# Designing a minibinder against a bacterial flavin reductase family protein

The target is a bacterial flavin reductase family protein.

Target sequence: MRTLRDALGRFATGVAVVTTTSPGGRRTGVTVNSFTAVSLDPALVLWCLSERAPSVPAFLRAGRFAVNVLAAGQADLSQRFARPAPDKFAGVETCLTPSGLPALAGALAFFACRTVTTYEAGDHRLFIGEVEHFQWQEGEPLVFHGGRYRELCTMDLAMDRIGA

Starting binder: GKFESPEELFDYIMSFGNDGRYRIKNPSAEDLRYYQDMYLDALEEGDEDVIRHFERNADVYGEEFQAFVRREAARYR

Predicted starting complex, target first:
């Protein structure tokens, strides 16, 4: 089938869980593959969420969010945050950040952001945020392609003399 | 927790679809109060984006919340 969904699925992406904390302390998180960089100066990132998602009002009211870029071994975490559920954070190892935004343990990168603006775009809302804090670690990313989780595969053609 | 098909997984990750996949079937009393308070706060603050979300998508949060939004929207508007 040659649907728009199939065509969009040709573009391989990483996978991220976007998190926030409501003023009352309730944590919210949602899996997306729409995370992208926008600008380095100011440091801006973007992600998209369906207007139907029950997490929309929490993200709007919080005025801030964190992007947790997932590692290859974190497909279960991706699935957990992709669906509505009563308590997505139950049993999930998190770190507190100075901003109080949930950081998911094991993620490759974390971007703590202040929401700069949002746009309604068809059936989604775009969130643009300015990065106030970030951290990252080495590792292989969780990849999404063709509706499936994938891993990067590096051809082992020769020993990497620079990395040795 | 696994998804049944690549198409289903794609839809959740891309947040596609206007079907029932986002509906909260049996919200707890705590969750209902949380959403109700958020909507009331948005009304008092004039937060149009939050107001519009809840009014357009009240069915996502269950029948009791939907009825609540209808009552409060009529009172404020």
């Amino acid at each position: 089938m040659r649907t728009l969904r199939d065509a969009l699925g040709r573009f391989a992406t990483g996978v991220a869980v976007v998190t926030t904390t409501s003023p009352g302390g309730r944590r919210t998180g949602v899996t997306v593959n729409s995370f992208t960089a926008v600008s380095l100066d100011p440091a801006l990132v973007l992600w998209c969420l369906s207007e139907r998602a029950p997490s929309v009002p929490a993200f709007l009211r919080a005025g801030r969010f964190a992007v947790n870029v997932l590692a290859a071994g974190q497909a279960d975490l991706s699935q957990r945050f992709a669906r509505p559920a009563p308590d997505k954070f139950a049993g999930v190892e998190t770190c507190l950040t100075p901003s109080g935004l949930p950081a998911l343990a094991g993620a490759l990168a974390f971007f703590a952001c202040r929401t700069v603006t949002t746009y309604e775009a068809g059936d989604h809302r775009l969130f643009i945020g300015e990065v106030e804090h970030f951290q990252w670690q080495e590792g292989e990313p969780l990849v999404f392609h063709g509706g499936r989780y994938r891993e990067l595969c590096t051809m082992d053609l020769a020993m990497d003399r620079i990395g040795a | 927790g696994k998804f049944e098909s690549p198409e289903e997984l794609f839809d959740y990750i891309m947040s596609f679809g206007n079907d029932g996949r986002y509906r909260i079937k049996n919200p707890s009393a705590e969750d209902l109060r949380y959403y109700q308070d958020m909507y009331l706060d948005a009304l008092e603050e004039g937060d149009e984006d939050v107001i519009r979300h809840f009014e357009r998508n009240a069915d996502v949060y269950g029948e009791e919340f939907q009825a609540f939004v209808r009552r409060e929207a009529a009172r404020y508007r």

All structures and binding effects described here are inferred by computation, not observed in experiments.

## 1. First-helix side chains

How does the binder mutant P6→D/F10→Y/D19→P compare with the starting design?

It comes out level in the prediction, so the starting design remains the current lead. In helix 1, Y10 keeps the old ring's packing and adds hydrogen bonds to the target backbone at R5 and G9. In the following loop, P19 settles against target R52, but D6 largely loses proline's contact with target G147 and R148. Gains and losses may cancel.

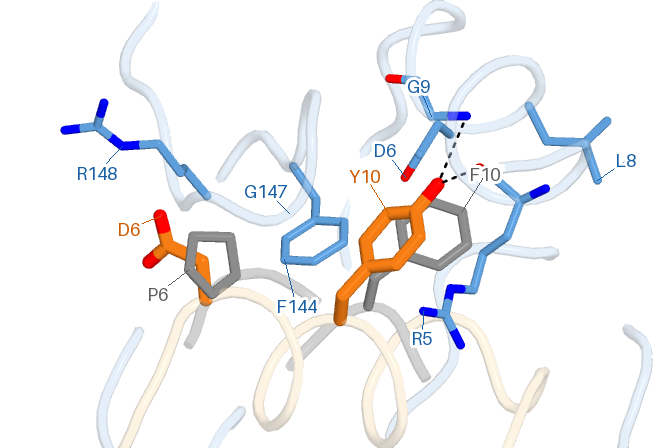
F10→Y and P6→D near target R5, G9, F144 and R148, with old side chains gray, new ones orange and target residues blue. In every panel, a dashed line is a polar contact in that particular model; the discussion ignores those that don't recur across predictions.

## 2. Isoleucine to valine

What happens with I13→V/N18→D/E30→K?

The prediction is essentially unchanged. The smaller V13 still meets target N33 and F144, though no longer Y149, and binder M14 picks up contact with target N33. D18 gives up only a marginal loop contact. K30 loses a salt bridge from helix 2 to target R26, which therefore seems dispensable.

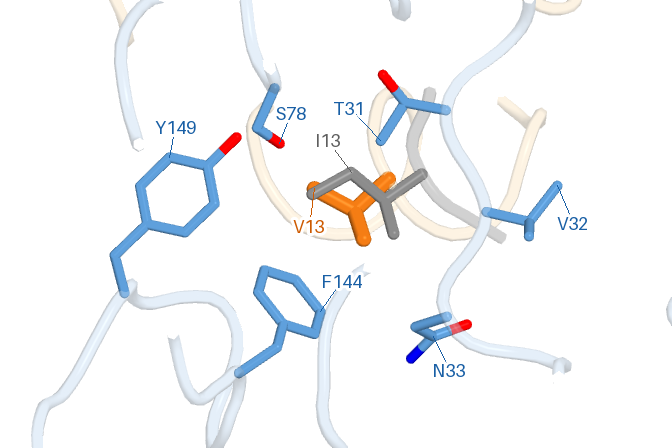
I13→V beside target N33, F144 and Y149.

## 3. Acids for aromatics

Where does F3→D/E7→V/F10→E land?

It draws level with the current lead in the prediction. Neither acid keeps its phenylalanine's contacts, and salt bridges to target R5 and R83 disappear. However, the binder shifts, bringing V7 against target F144 and Y149, with a backbone hydrogen bond to G147. Covering that hydrophobic patch with another residue may compensate.

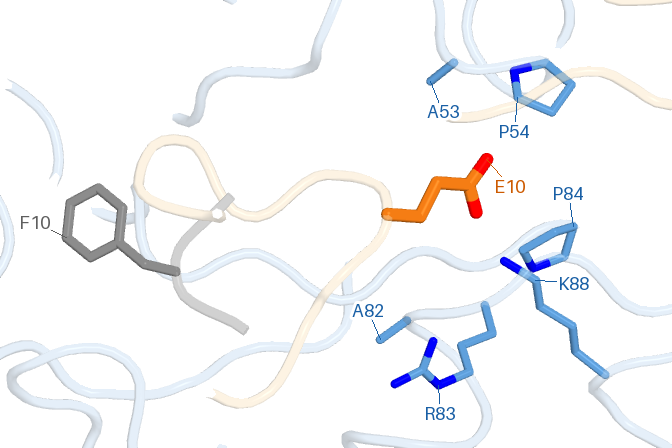
F10→E, with the old binder overlaid on the new pose and target A82, R83 and P84 drawn.

## 4. The loop after helix 1

How does F16→Q/Y22→W/D31→Y fare?

This mutant comes out behind in the prediction. F16 lies against target L8 and H124, whereas Q16 moves to target V30, L49, S50 and A53. Y22 spans target S50, R52, A53, P54 and P84, of which W22 retains only P84. Both salt bridges to target R26 also vanish. Disturbed loop packing is a plausible cause, though no swap is isolated.

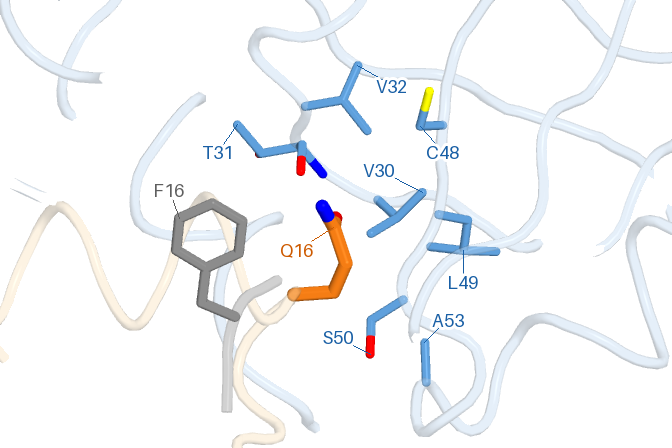
F16→Q near target V30, L49, S50 and A53, with the old binder overlaid on the new pose.

## 5. Relocating negative charge

What follows from Y22→E/E30→P/D49→W?

The prediction puts it behind the current lead. E22 forms a salt bridge with target R83 but keeps little of tyrosine's broad packing. P30 loses the bridge to target R26, and W49, in helix 3, trades a bridge to target R125 for packing on E120 and R125. Together with mutant 4, this suggests that tyrosine suits position 22.

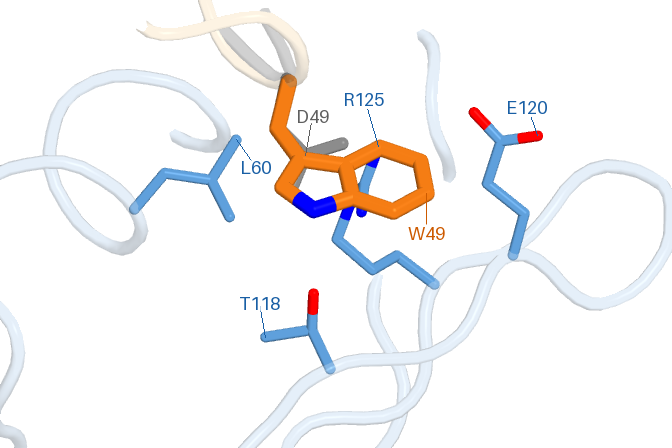
D49→W beside target L60, E120 and R125.

## 6. Histidine and longer acids

How does Y12→H/D19→E/E30→Y/D41→E compare?

It falls behind in the prediction. E19 gains packing, a hydrogen bond to target S55 and a salt bridge to target K88, while E41 preserves the bridge to target R61. Yet H12 only grazes target A82 and R83, where tyrosine rests, and helix 2 loses polar links from position 30 to target R26 and from Y34 to target S22. Position 12 may need a larger ring.

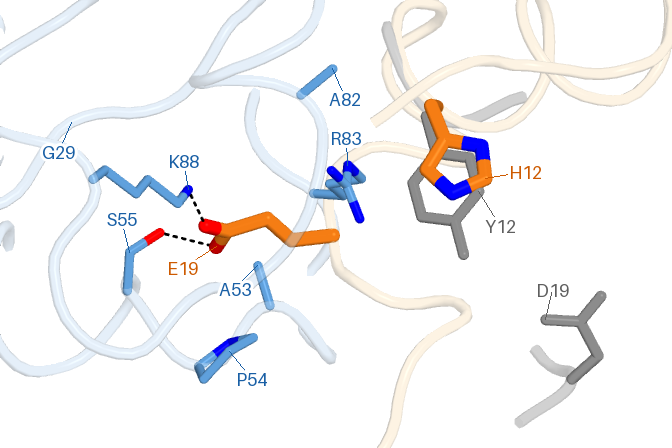
D19→E and Y12→H near target S55, A82, R83 and K88, with the old binder overlaid on the new pose.

## 7. Branched side chains

What does I13→L/I24→Y/V60→Y do?

It comes out far behind in the prediction. Binder I24, V60 and Y61 normally gather around target P54, and all lose that packing. Y60 instead hydrogen-bonds to target R52, whose salt bridge with binder D59 breaks. L13 keeps target F144 but exchanges N33 and Y149 for T31. The tyrosines may be too bulky to fit around the proline, although leucine could contribute.

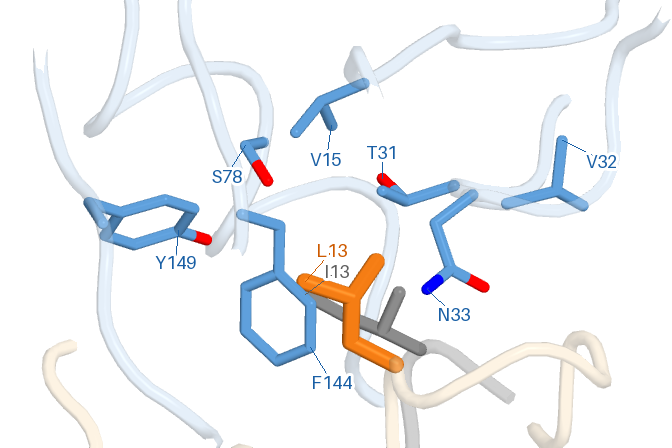
I13→L among target T31, N33, F144 and Y149.

## 8. One tyrosine in, one out

Where does P6→E/M38→Y/Y61→N stand?

The prediction places it far behind the current lead. E6 gains a salt bridge to target R148, and Y38 adds contact with target L60. However, N61 loses tyrosine's packing and backbone hydrogen bond at target P54, and binder Y34 loses its hydrogen bond to target S22. Either weaker contact with the proline or crowding along helix 2 could be responsible.

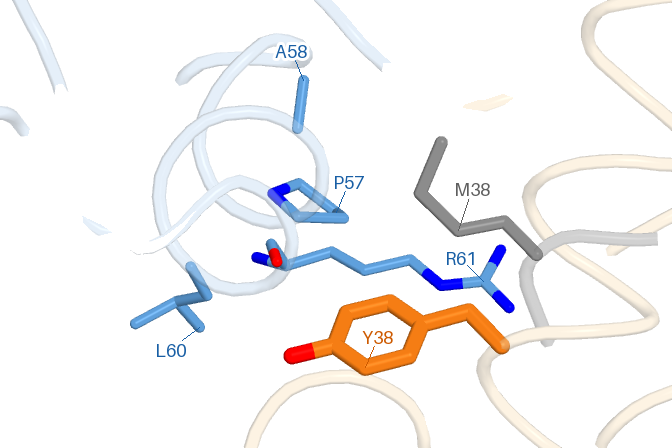
M38→Y beside target P57, L60 and R61.

## 9. Arginines and amides

How does R21→I/Y34→N/R56→Q turn out?

It too lands far behind in the prediction. Loop position 21 only brushes target P84 with either side chain. N34 still touches target R26 but lacks tyrosine's hydrogen bond to target S22, and neutral Q56 loses the salt bridge from helix 3 to target E120. One or both of these polar links probably matter.

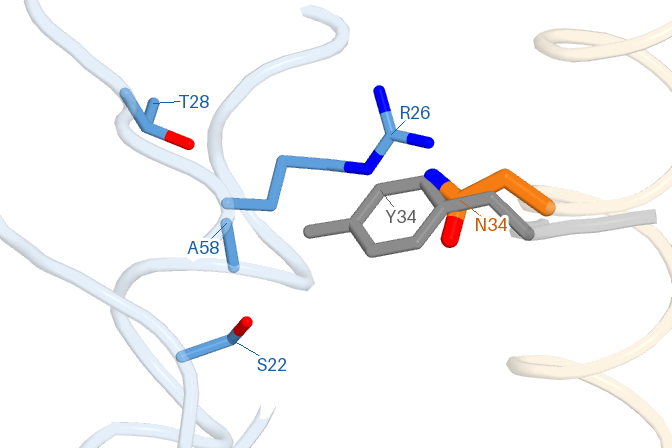
Y34→N near target S22 and R26.

## 10. The phenylalanines revisited

What comes of F3→Q/F10→H/D41→I?

Mutant and current lead come out about even in the prediction. Q3 leaves target Q79, A82 and R83 and hydrogen-bonds to the backbone of target Y149. H10 retains target R5 and G147 but loses G9 and F144, while I41 cannot form a salt bridge with target R61. As in mutant 3, neither phenylalanine appears essential.

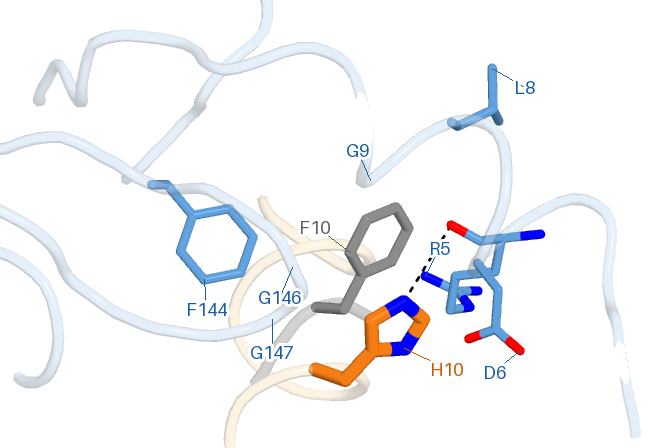
F10→H near target R5, G9, F144 and G147.

## 11. Helices 1 and 3

How does L9→M/F10→L/N57→K measure up?

The predicted result is a tie. The binder repositions, and L10 takes over the contact that L9 makes with target F144 and Y149. K57 loses asparagine's hydrogen bonds to target E51 and R52 and brings positive charge near that arginine. New contacts from binder Y22, V60 and Y61 may offset the cost.

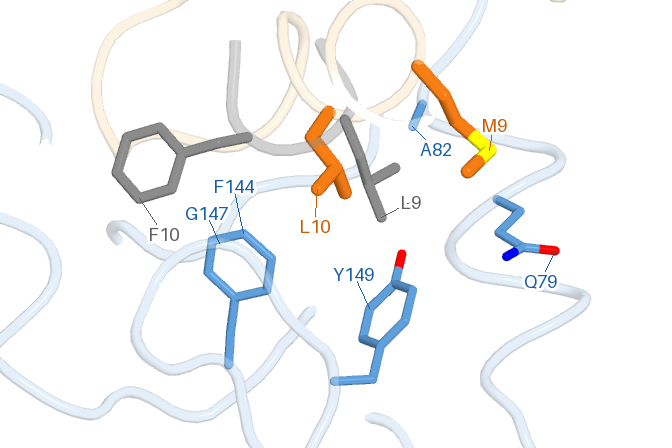
F10→L and L9→M near target A82, F144 and Y149, with the old binder overlaid on the new pose.

## 12. Aspartates and hydrophobic residues

What is the effect of L9→D/I24→D/M38→Y/D49→L?

This mutant ends up far behind in the prediction. D9 leaves target F144 and Y149 for R148, D24 loses target P54, and the binder shifts. Y38 adds hydrogen bonds to the target backbone at P57 and A58, while L49 exchanges the bridge to target R125 for contact with L60. Placing charges at hydrophobic contacts is a likely cost, though M38→Y, shared with mutant 8, is also suspect.

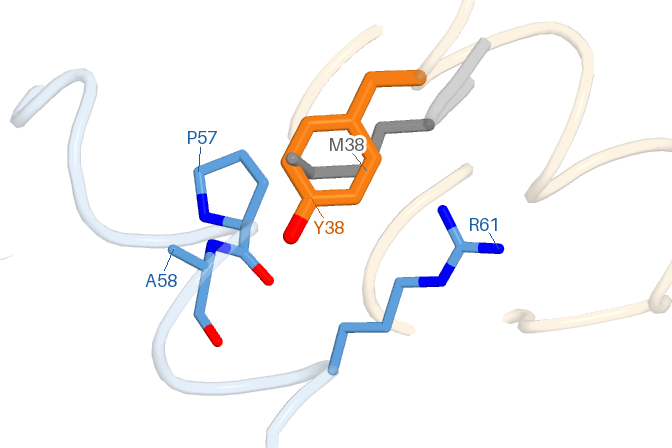
M38→Y beside target P57, A58 and R61.

## 13. A glycine and a charge reversal

Where does F10→Y/S15→G/E45→D/D49→R land?

It comes out ahead in the prediction and becomes the current lead, making these the first swaps carried forward. Y10 keeps phenylalanine's contacts and adds target L8. D45 maintains the bridge to target R61. R49 gives up the bridge to target R125 to lie against target L60 and hydrogen-bond to its backbone, and binder R52 no longer sits near the like charge of target R125. These changes may outweigh G15's lost hydrogen bonds to target S50 and H124, but none can be credited alone.

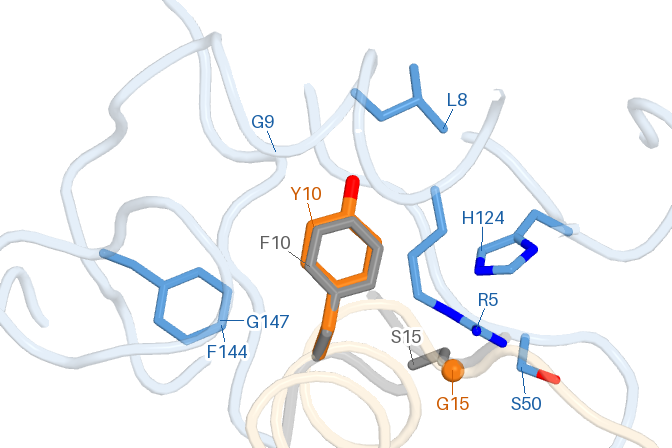
F10→Y and S15→G near target R5, L8, S50, H124 and F144.

## 14. Changing rings

How does Y12→W/D19→P/H53→Q compare with the current lead?

The prediction puts it ahead, and all three swaps are kept. W12 extends tyrosine's packing on target A82 and R83 to P84, consistent with a preference for a large ring. P19 meets target R52, where aspartate has no lasting contact, and may stiffen the loop. Q53 preserves histidine's packing and its hydrogen bond to the target E51 backbone while also reaching L60. The broader packing may explain the gain.

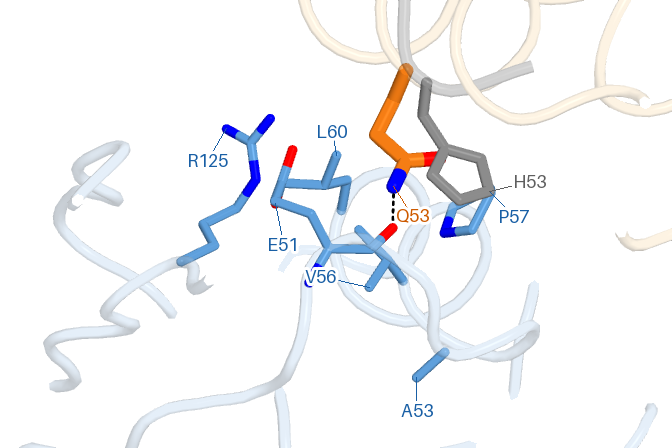
H53→Q among target E51, V56, P57 and L60.

## 15. The N-terminus

What happens with G1→S/K2→P/R23→K?

It moves ahead of the current lead in the prediction, and its swaps are retained. S1 remains peripheral. Where K2 merely skims target R83, P2 makes a backbone hydrogen bond to it and rests against target Q79. K23 only grazes target R52, possibly easing the repulsion that arginine experiences there.

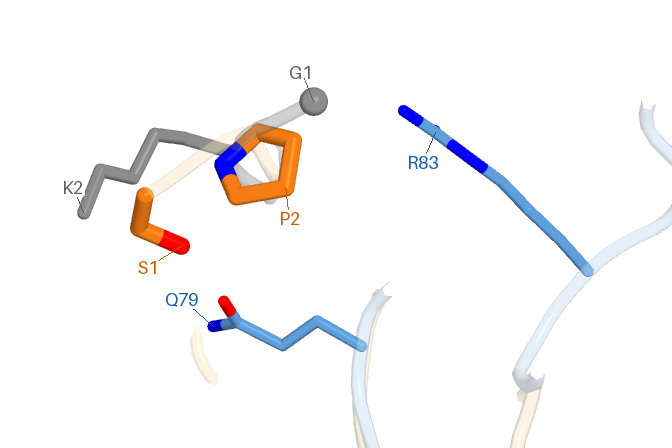
K2→P and G1→S near target Q79 and R83.

## What this target wants from a binder

The best design overall combines the swaps of mutants 13, 14 and 15. It comes out far ahead of the start in the prediction, with a confidently modelled interface.

Final binder: SPFESPEELYDWIMGFGNPGRYKIKNPSAEDLRYYQDMYLDALEDGDERVIRQFERNADVYGEEFQAFVRREAARYR

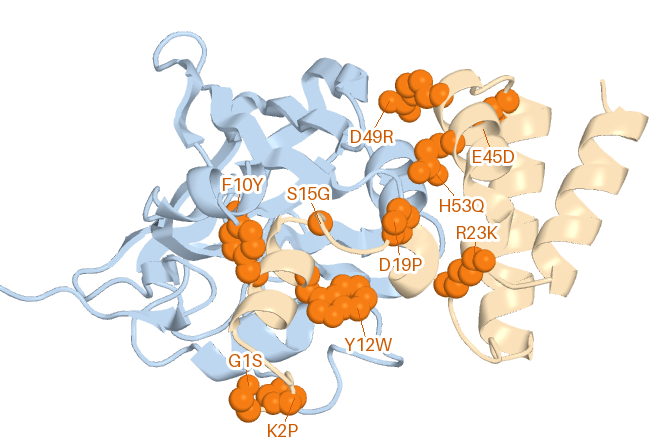
The final complex, with the target pale blue, the binder pale orange and side chains that differ from the start as orange spheres.

Because the swaps come in groups, preferences at single positions are inferences. In binder helix 1, the predictions favor hydrophobic cover for target F144 and Y149, supplied by L9 with help from Y10 and I13, and a large aromatic at 12 against target A82, R83 and P84. They also favor keeping the loop aromatics F16 and Y22, and surrounding target P54 with binder I24, V60 and Y61.

Among polar contacts, they favor binder Y34 reaching target S22 and binder R56 pairing with target E120. Prolines at binder positions 2 and 19, an acid at 45 facing target R61, and binder R49 and Q53 near target L60 accompany the predicted gains. Binder positions 3, 10, 30 and 41 appear more forgiving.

The predictions argue against aspartate at binder positions 9 and 24, bulky tyrosines at 24, 38 and 60, and smaller polar replacements for the aromatics at 12, 16, 22, 34 and 61, even when new contacts appear elsewhere.